# Side-chain replacements in an antibody Fv directed at a bacteriophage protein

A tyrosine on a helix marks the site on the target, a bacteriophage protein, with small helical residues nearby and charged residues in the neighboring loops.

Target sequence: MRIITRKKPAFMELFQTGVLIRIAAVKTEDGGWRLFGVWRDKDIAVFVEAARGGIREWSGLDYLAGFVASCGISLWEVHNKTERQGPV

Starting Fv: VH: QITLKESGPTLVKPTQTLTLTCTFSGFPFNTGDVIISWIRQPPGKALEWLASIFGGDLKYNNPSLKSRLTVTKDTSKNQVVLTMTNMDPVDTATYYCARGLIEDDQIIGLDVWGQGTLVTVSS VL: DIQMTQSPSSLSTSVGDRVTITCRASQGIRKNLAWYQQKPGKAPKLLIYAASTLASGVASRFSGSGSGTDFTFTISSLQPEDVATYFCQQDVNVLLTFGQGTKLEIK

Co-folded model of the target and the binder:
């Protein structure tokens, strides 16, 4: 699966226009969280990009939930397993 | 300029409900990257977090006070309202509202505070 | 809840002295720690966030360090206007918790 990043406004637009499906949070090795959506009908995962570049992380799910709610996302997955963060 | 100001009664009788309003200006409050938090400080004691509300309407209450607290917002008035039920003399404190920003994986602390309002709970 | 244990509870020292205050978290909080100054009758003022980043407009004599559970706040050369209570606060999650504070006085 190919990985790309989009800053907050572009990520929200992709979700709100129906381009992204399966919104999910994944835990990082250092205990933070990343958020991605799968591009419908493409083999692409879109991660939220940090203001300074790279994949945005949240230190707690409560902060991430605030972002998710502000995007109008009502259904999302939380993957608690810490996986090796190769391509992600 | 960013400002917050607390308003409400300064004297409350035991068992009554306290309602405090935080009026803010100088920043948008419609994103999940901004929080407004209510924090209190009993005279001569430590600060205690009470509740937070995000620009996206998600809310969190201190678990030790959960059933007593309600936080709401009115974006048309730039206001956040705290309601705290069943007040007791131990709830006598200065009550603050404060703003936090969340950028990347970091909250930038509570970077703007209201001046605070002393609420006395006594018979 | 994440408990923040701050020490010392009070400190009396002289102008020009180096001041060191410590804060310990009951579990790892990465670098999600802020330091505040509070003068009597006033709201807290943010000095340092992310353990070591100076807030805008804050004098360079203030500094912070640490990560995980052990954090240090330093005033390199105490000034008369630094008489205040100082406290730490974790923000790794939204359930904010504060240290009990350190009252700093000048001899």
């Amino acid at each position: 699966m190919r990985i790309i990043t989009r800053k907050k406004p572009a990520f929200m637009e992709l979700f709100q226009t129906g381009v992204l499906i399966r919104i999910a949070a994944v835990k990082t090795e250092d205990g933070g969280w990343r958020l991605f959506g799968v591009w419908r009908d493409k083999d692409i995962a879109v991660f939220v990009e940090a203001a300074r570049g790279g994949i945005r992380e949240w230190s707690g799910l409560d902060y991430l939930a605030g972002f998710v709610a502000s995007c109008g996302i009502s259904l999302w997955e939380v993957h608690n397993k810490t996986e090796r963060q190769g391509p992600v | 300029q960013i400002t917050l100001k607390e308003s409400g009664p300064t004297l409350v009788k035991p068992t009554q409900t306290l309602t405090l309003t935080c009026t803010f200006s100088g920043f948008p409050f419609n994103t999940g990257d901004v929080i407004i938090s209510w924090i209190r400080q009993p005279p001569g004691k430590a600060l205690e977090w009470l509740a937070s509300i995000f620009g996206g309407d998600l809310k969190y209450n201190n678990p030790s006070l959960k059933s007593r607290l309600t936080v709401t917002k009115d974006t048309s008035k730039n206001q956040v309202v705290l309601t705290m039920t069943n007040m007791d003399p131990v709830d006598t404190a200065t009550y603050y509202c404060a703003r936090g920003l969340i950028e990347d994986d970091q909250i930038i602390g509570l970077d703007v505070w209201g001046q605070g309002t002393l609420v006395t709970v006594s018979s | 809840d994440i408990q923040m244990t701050q020490s010392p509870s009070s400190l009396s020292t002289s102008v020009g002295d180096r001041v060191t205050i410590t804060c310990r978290a009951s579990q790892g909080i990465r670098k999600n720690l802020a330091w505040y100054q509070q003068k009597p009758g006033k709201a807290p003022k943010l000095l340092i966030y992310a353990a070591s980043t100076l807030a805008s407009g804050v004098a360079s004599r203030f500094s912070g360090s640490g990560s995980g559970t052990d954090f240090t706040f330093t005033i390199s050369s105490l000034q008369p206007e630094d008489v205040a209570t100082y406290f730490c606060q974790q923000d790794v999650n939204v359930l904010l918790t504060f240290g009990q504070g350190t009252k700093l006085e000048i001899k």

All structures are computational models, and every binding outcome is a prediction drawn from them rather than a measurement. Numbering is sequential along each chain. Binder residues carry the prefix VH or VL, and unprefixed residues, including that tyrosine, Y63, belong to the target. Each design is made from and compared with the reference, the best design so far.

## 1. VH T31->S/G32->Y/Y60->L

These replacements are predicted to destabilize the complex severely and are discarded. In the reference, VH T31 grazes K8 and S70, the VH G32 backbone hydrogen-bonds to S70, and VH Y60 rests on D62 and bonds to its backbone. The variant cannot be placed reliably, so crowding by the new tyrosine is only one possible cause.

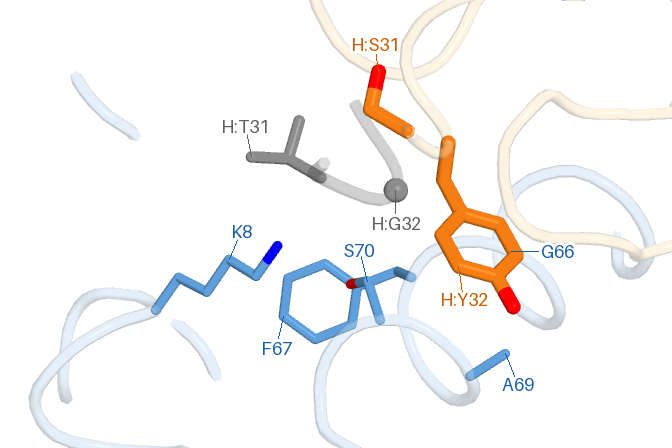
VH G32->Y and VH T31->S near K8, G66, F67, A69 and S70, with old side chains gray, new ones orange and target residues blue. The close-ups each come from a single predicted structure, whose polar contacts are dashed; the text goes by what most predictions agree on, which may be fewer bonds.

## 2. VL D91->N

Predicted binding is essentially unchanged, and the starting Fv remains the reference. Both residues hydrogen-bond to Y63 through their backbone, which probably explains why the charge matters little.

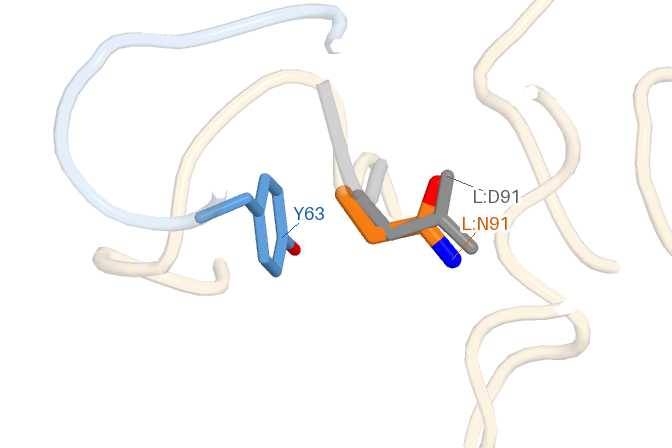
VL D91->N beside target Y63.

## 3. VH D33->V/G100->F/I108->T

The combination is predicted to leave stability about the same and is not retained. VH V33 gives up salt bridges to K8 and R56, VH F100 reaches Y63 where glycine made no lasting contact, and VH 108 stays out of the interface. Elsewhere, VH D104 gains a backbone hydrogen bond to R56 but loses its R52 salt bridge, and hydrogen bonds to S70 and D62 disappear. New packing may offset the polar losses.

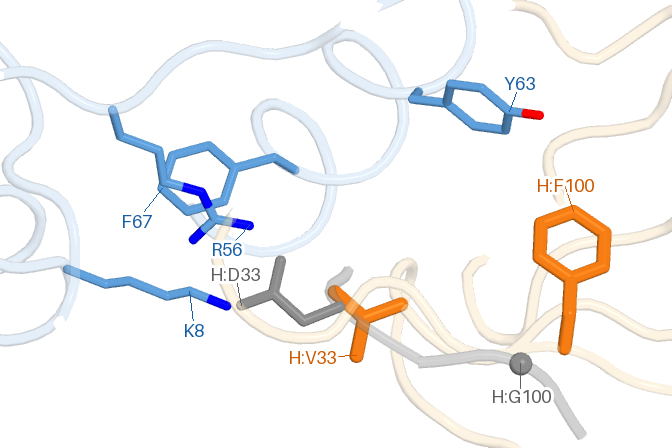
VH D33->V and VH G100->F with target K8, R56, Y63 and F67.

## 4. VH G100->M and VL D91->N/V94->I

Together these are predicted to improve binding, and the design becomes the reference. VH M100 adds packing against Y63. VL N91 keeps its backbone bond to Y63, while VL I94, like valine, touches D62 and Y63 and bonds to D62 through its backbone. VH D104 gains a backbone bond to R56, and VH Y60 loses its bond to D62. Fuller nonpolar cover of the tyrosine ring is a plausible reason, although neither hydrophobic replacement is tested alone.

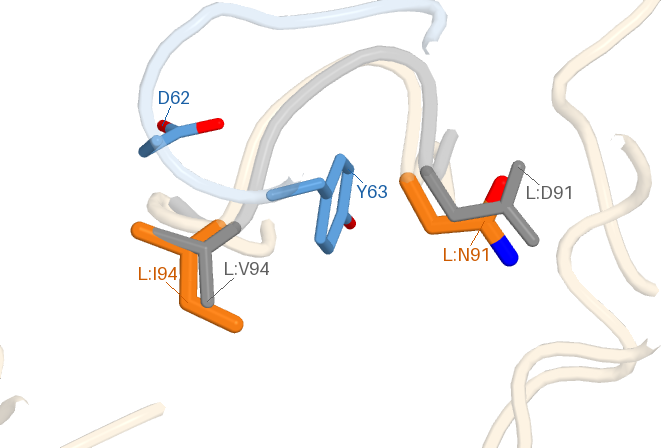
VL V94->I and VL D91->N next to target D62 and Y63.

## 5. VH I102->D and VL R30->T

This pair is predicted to stabilize the complex and is carried forward. VH 102 exchanges packing on Y63 for salt bridges with K8 and R56, while VL 30 loses a hydrogen bond to the backbone of target D30. VH D33 switches from R56 to K8, and VH D105 takes over from VH D104 at A50 and A51. A carboxylate between basic side chains seems well placed, but its contribution cannot be separated from that of the VL replacement.

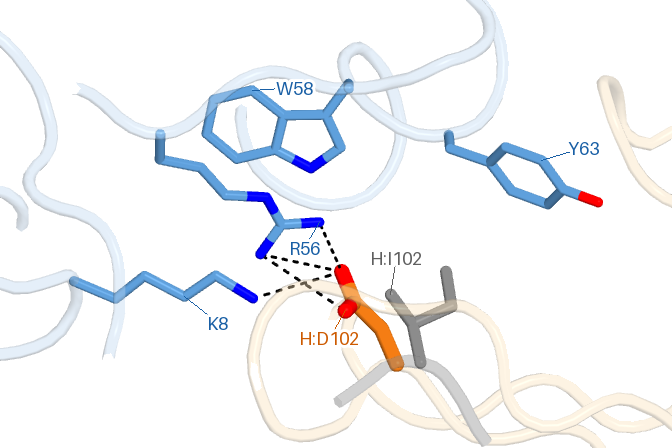
VH I102->D among target K8, R56, W58 and Y63.

## 6. VH F54->G/D102->R

Binding is predicted to be greatly impaired, so the reference stands. The replacements remove the ring lying against Y63 and G66 and put a positive charge where aspartate paired with K8 and R56. Lost packing and repulsion could both contribute, but modeling yields no dependable arrangement to inspect.

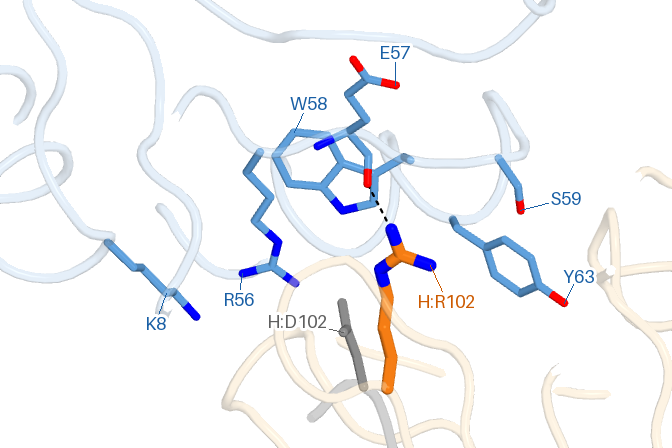
VH D102->R with target K8, R56, E57, W58, S59 and Y63.

## 7. VH D105->A

Alanine here is predicted to destabilize the complex and is not kept. VH D105 lies against A50, A51 and R56, bonding to the A51 backbone and forming a salt bridge with R56. VH A105 makes only a main-chain bond with E57. Despite some gains elsewhere, VH D102 loses K8 and VL V92 loses S59, suggesting that the carboxylate helps position the binder.

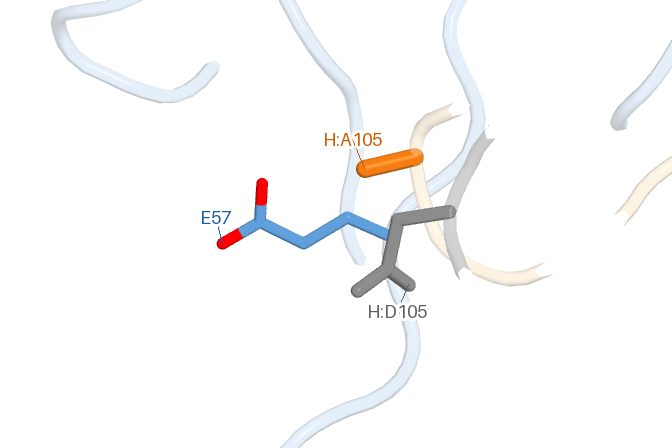
VH D105->A near target E57, with the old binder superimposed on the new pose.

## 8. VH D105->M

Methionine is predicted to impair binding, and aspartate stays. VH M105 leaves the A50, A51 and R56 patch for target G32, E57 and S59, with a main-chain bond to E57. The links from VH D102 to K8 and VL V92 to S59 again vanish. Since both a small and a large nonpolar residue fall short, the polar contacts of aspartate appear to matter more than bulk.

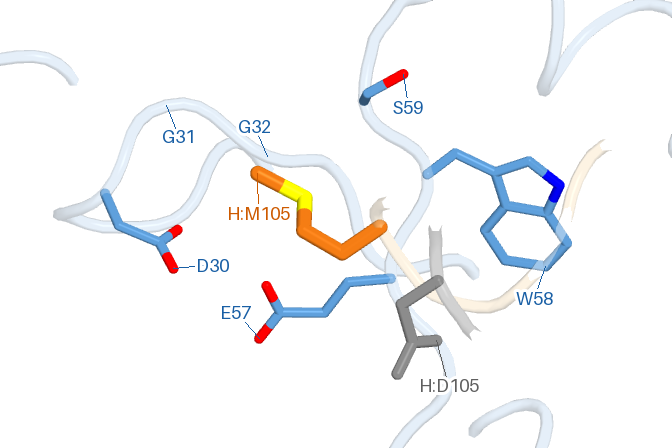
VH D105->M near target G32, E57, W58 and S59, with the old binder overlaid on the new pose.

## 9. VH D102->I and VL I94->V

Restoring these starting residues is predicted to destabilize the complex sharply, and neither is adopted. VH I102 returns to Y63 at the cost of the K8 and R56 salt bridges. VL V94 holds on to D62 but no longer reaches Y63. The result is consistent with designs 4 and 5, without showing which loss weighs more.

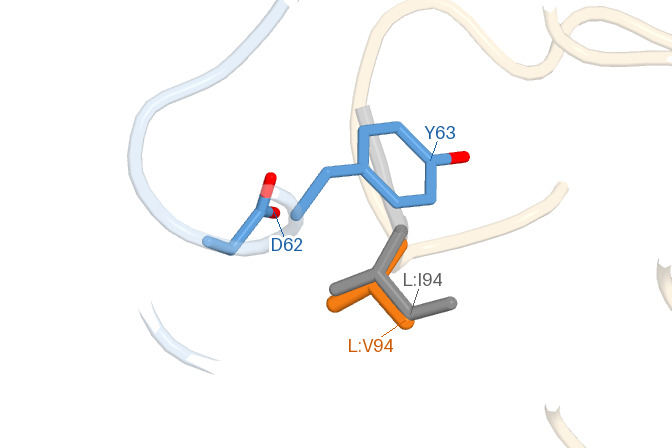
VL I94->V beside target D62 and Y63.

## 10. VH G56->S

This replacement is predicted to improve binding, giving a new reference. Glycine only brushes A69 and S70, whereas serine sits against both and hydrogen-bonds to the G66 backbone. With no other contacts changing, the gain probably comes from a small polar side chain fitting close to the helix, where target glycine leaves the backbone accessible.

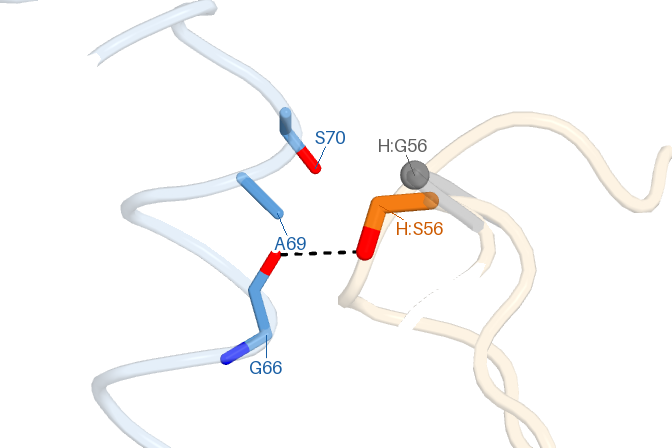
VH G56->S with target G66, A69 and S70.

## 11. VH M100->L and VL V92->P

The two replacements are predicted to impair binding substantially and are dropped. VH L100 scarcely reaches Y63, perhaps because branched leucine lacks the reach of methionine. VL P92 preserves the backbone bonds to S59 and G60, though proline could strain the loop. VH D33 and VH D102 also lose their salt bridges to K8. Neither replacement can be blamed alone.

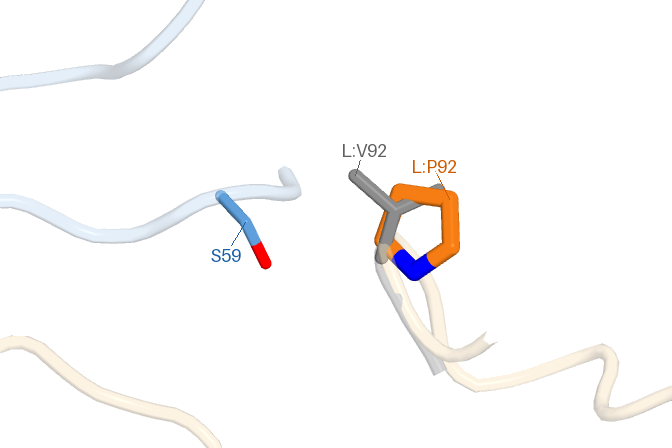
VL V92->P next to target S59.

## 12. VH E103->D

The shorter acid is predicted to stabilize the complex and enters the reference. Glutamate has no persistent target contact and aspartate only skims A51, so the effect is probably indirect, through the shape of CDR-H3. VH D104 gains a salt bridge to K8 and a main-chain bond with A51. VH D105 gains a bond to the R52 backbone while releasing A50 and R56.

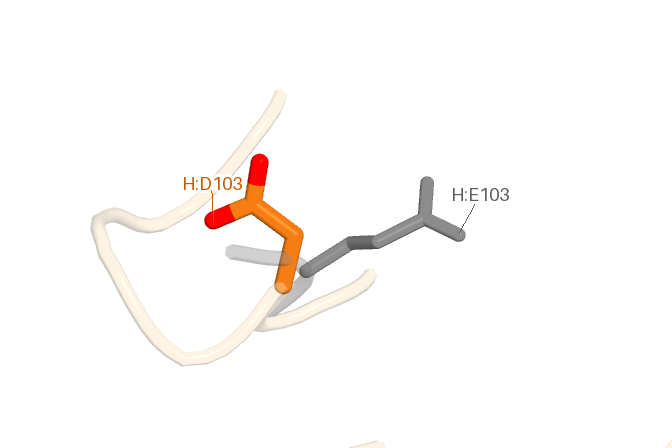
VH E103->D, with no target residue near enough to be drawn.

## 13. VH L58->H

Histidine is predicted to impair binding, so leucine is retained. VH L58 rests on A65, whereas VH H58 makes only glancing contact with A65 and A69. Nearby VH S56 also loses its hold on G66, A69 and S70. The polar ring seems to fit this alanine surface less well than an aliphatic side chain.

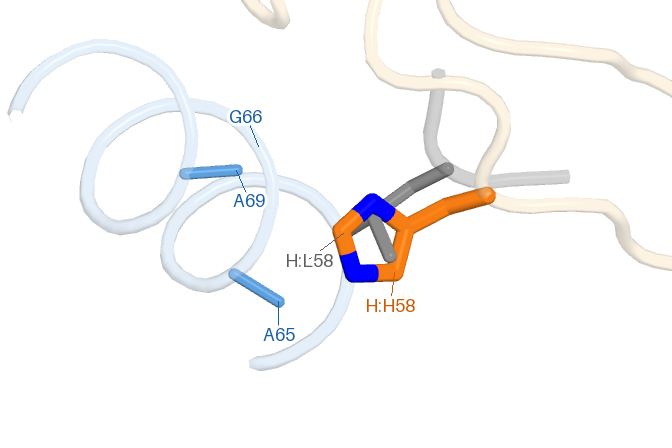
VH L58->H near target A65, G66 and A69.

## 14. VH D33->Y/F54->I

A large destabilization is predicted, and the reference is unchanged. VH Y33 lies against K8 in place of a salt bridge, and VH D102 and VH D104 lose their bridges to that lysine too. VH I54 retains G66 but loses Y63. Either the disrupted charge cluster or the missing aromatic contact could be responsible, or both.

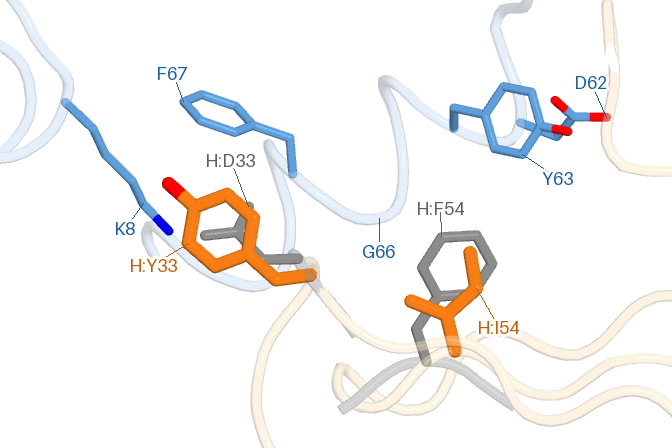
VH F54->I and VH D33->Y with target K8, D62, Y63, G66 and F67.

## 15. VH Y60->I

Isoleucine is predicted to make little difference to binding and is not adopted. Tyrosine leans on D62, which isoleucine hardly reaches, so this packing appears to contribute little.

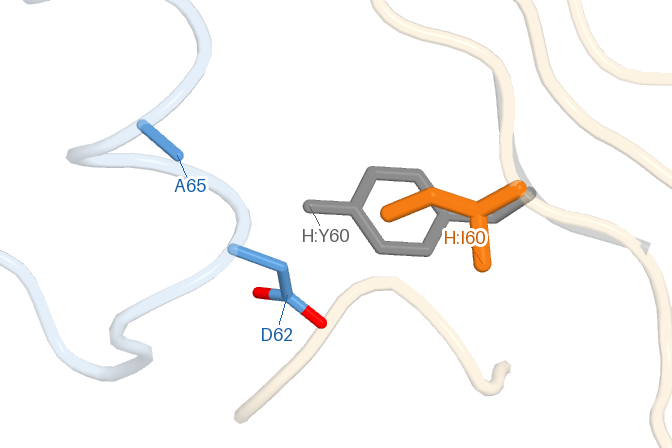
VH Y60->I beside target D62 and A65.

## The resulting Fv and what the predictions favor

Design 12 is the best overall and is predicted to bind far better than the starting Fv. It carries VH G56->S/G100->M/I102->D/E103->D and VL R30->T/D91->N/V94->I, and its interface is modeled with confidence.

Final Fv: VH: QITLKESGPTLVKPTQTLTLTCTFSGFPFNTGDVIISWIRQPPGKALEWLASIFGSDLKYNNPSLKSRLTVTKDTSKNQVVLTMTNMDPVDTATYYCARMLDDDDQIIGLDVWGQGTLVTVSS VL: DIQMTQSPSSLSTSVGDRVTITCRASQGITKNLAWYQQKPGKAPKLLIYAASTLASGVASRFSGSGSGTDFTFTISSLQPEDVATYFCQQNVNILLTFGQGTKLEIK

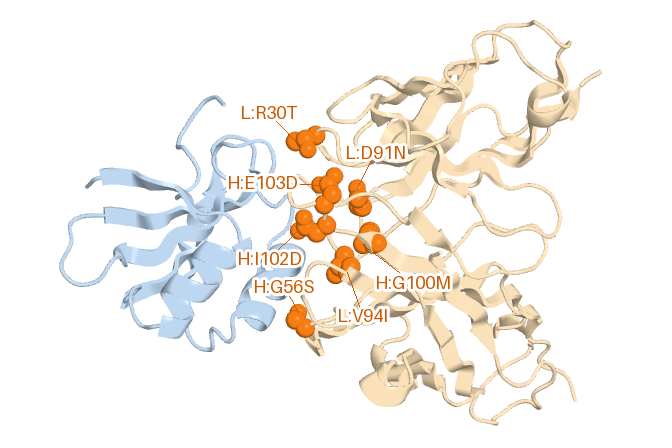
The whole final complex, with the target pale blue, the binder pale orange and side chains that differ from the start as orange spheres.

The predictions favor a hydrophobic enclosure for Y63, formed by VH I35, VH F54, VH M100, VH I107 and VL I94. The backbone of VL 91 to 94 adds hydrogen bonds to S59, G60, D62 and Y63. Along the helix, they favor a small hydrogen-bonding side chain at VH 56 and an aliphatic one at VH 58.

Facing K8, R52 and R56, they favor aspartates at VH 33, 102, 104 and 105, with another at VH 103 that seems to act indirectly. Nonpolar residues at VH 105 and histidine at VH 58 are best avoided, as are combinations that remove both Y63 packing and salt bridges to K8. By contrast, VL 91 accepts aspartate or asparagine, and VH 60 tyrosine or isoleucine, with little predicted change in binding.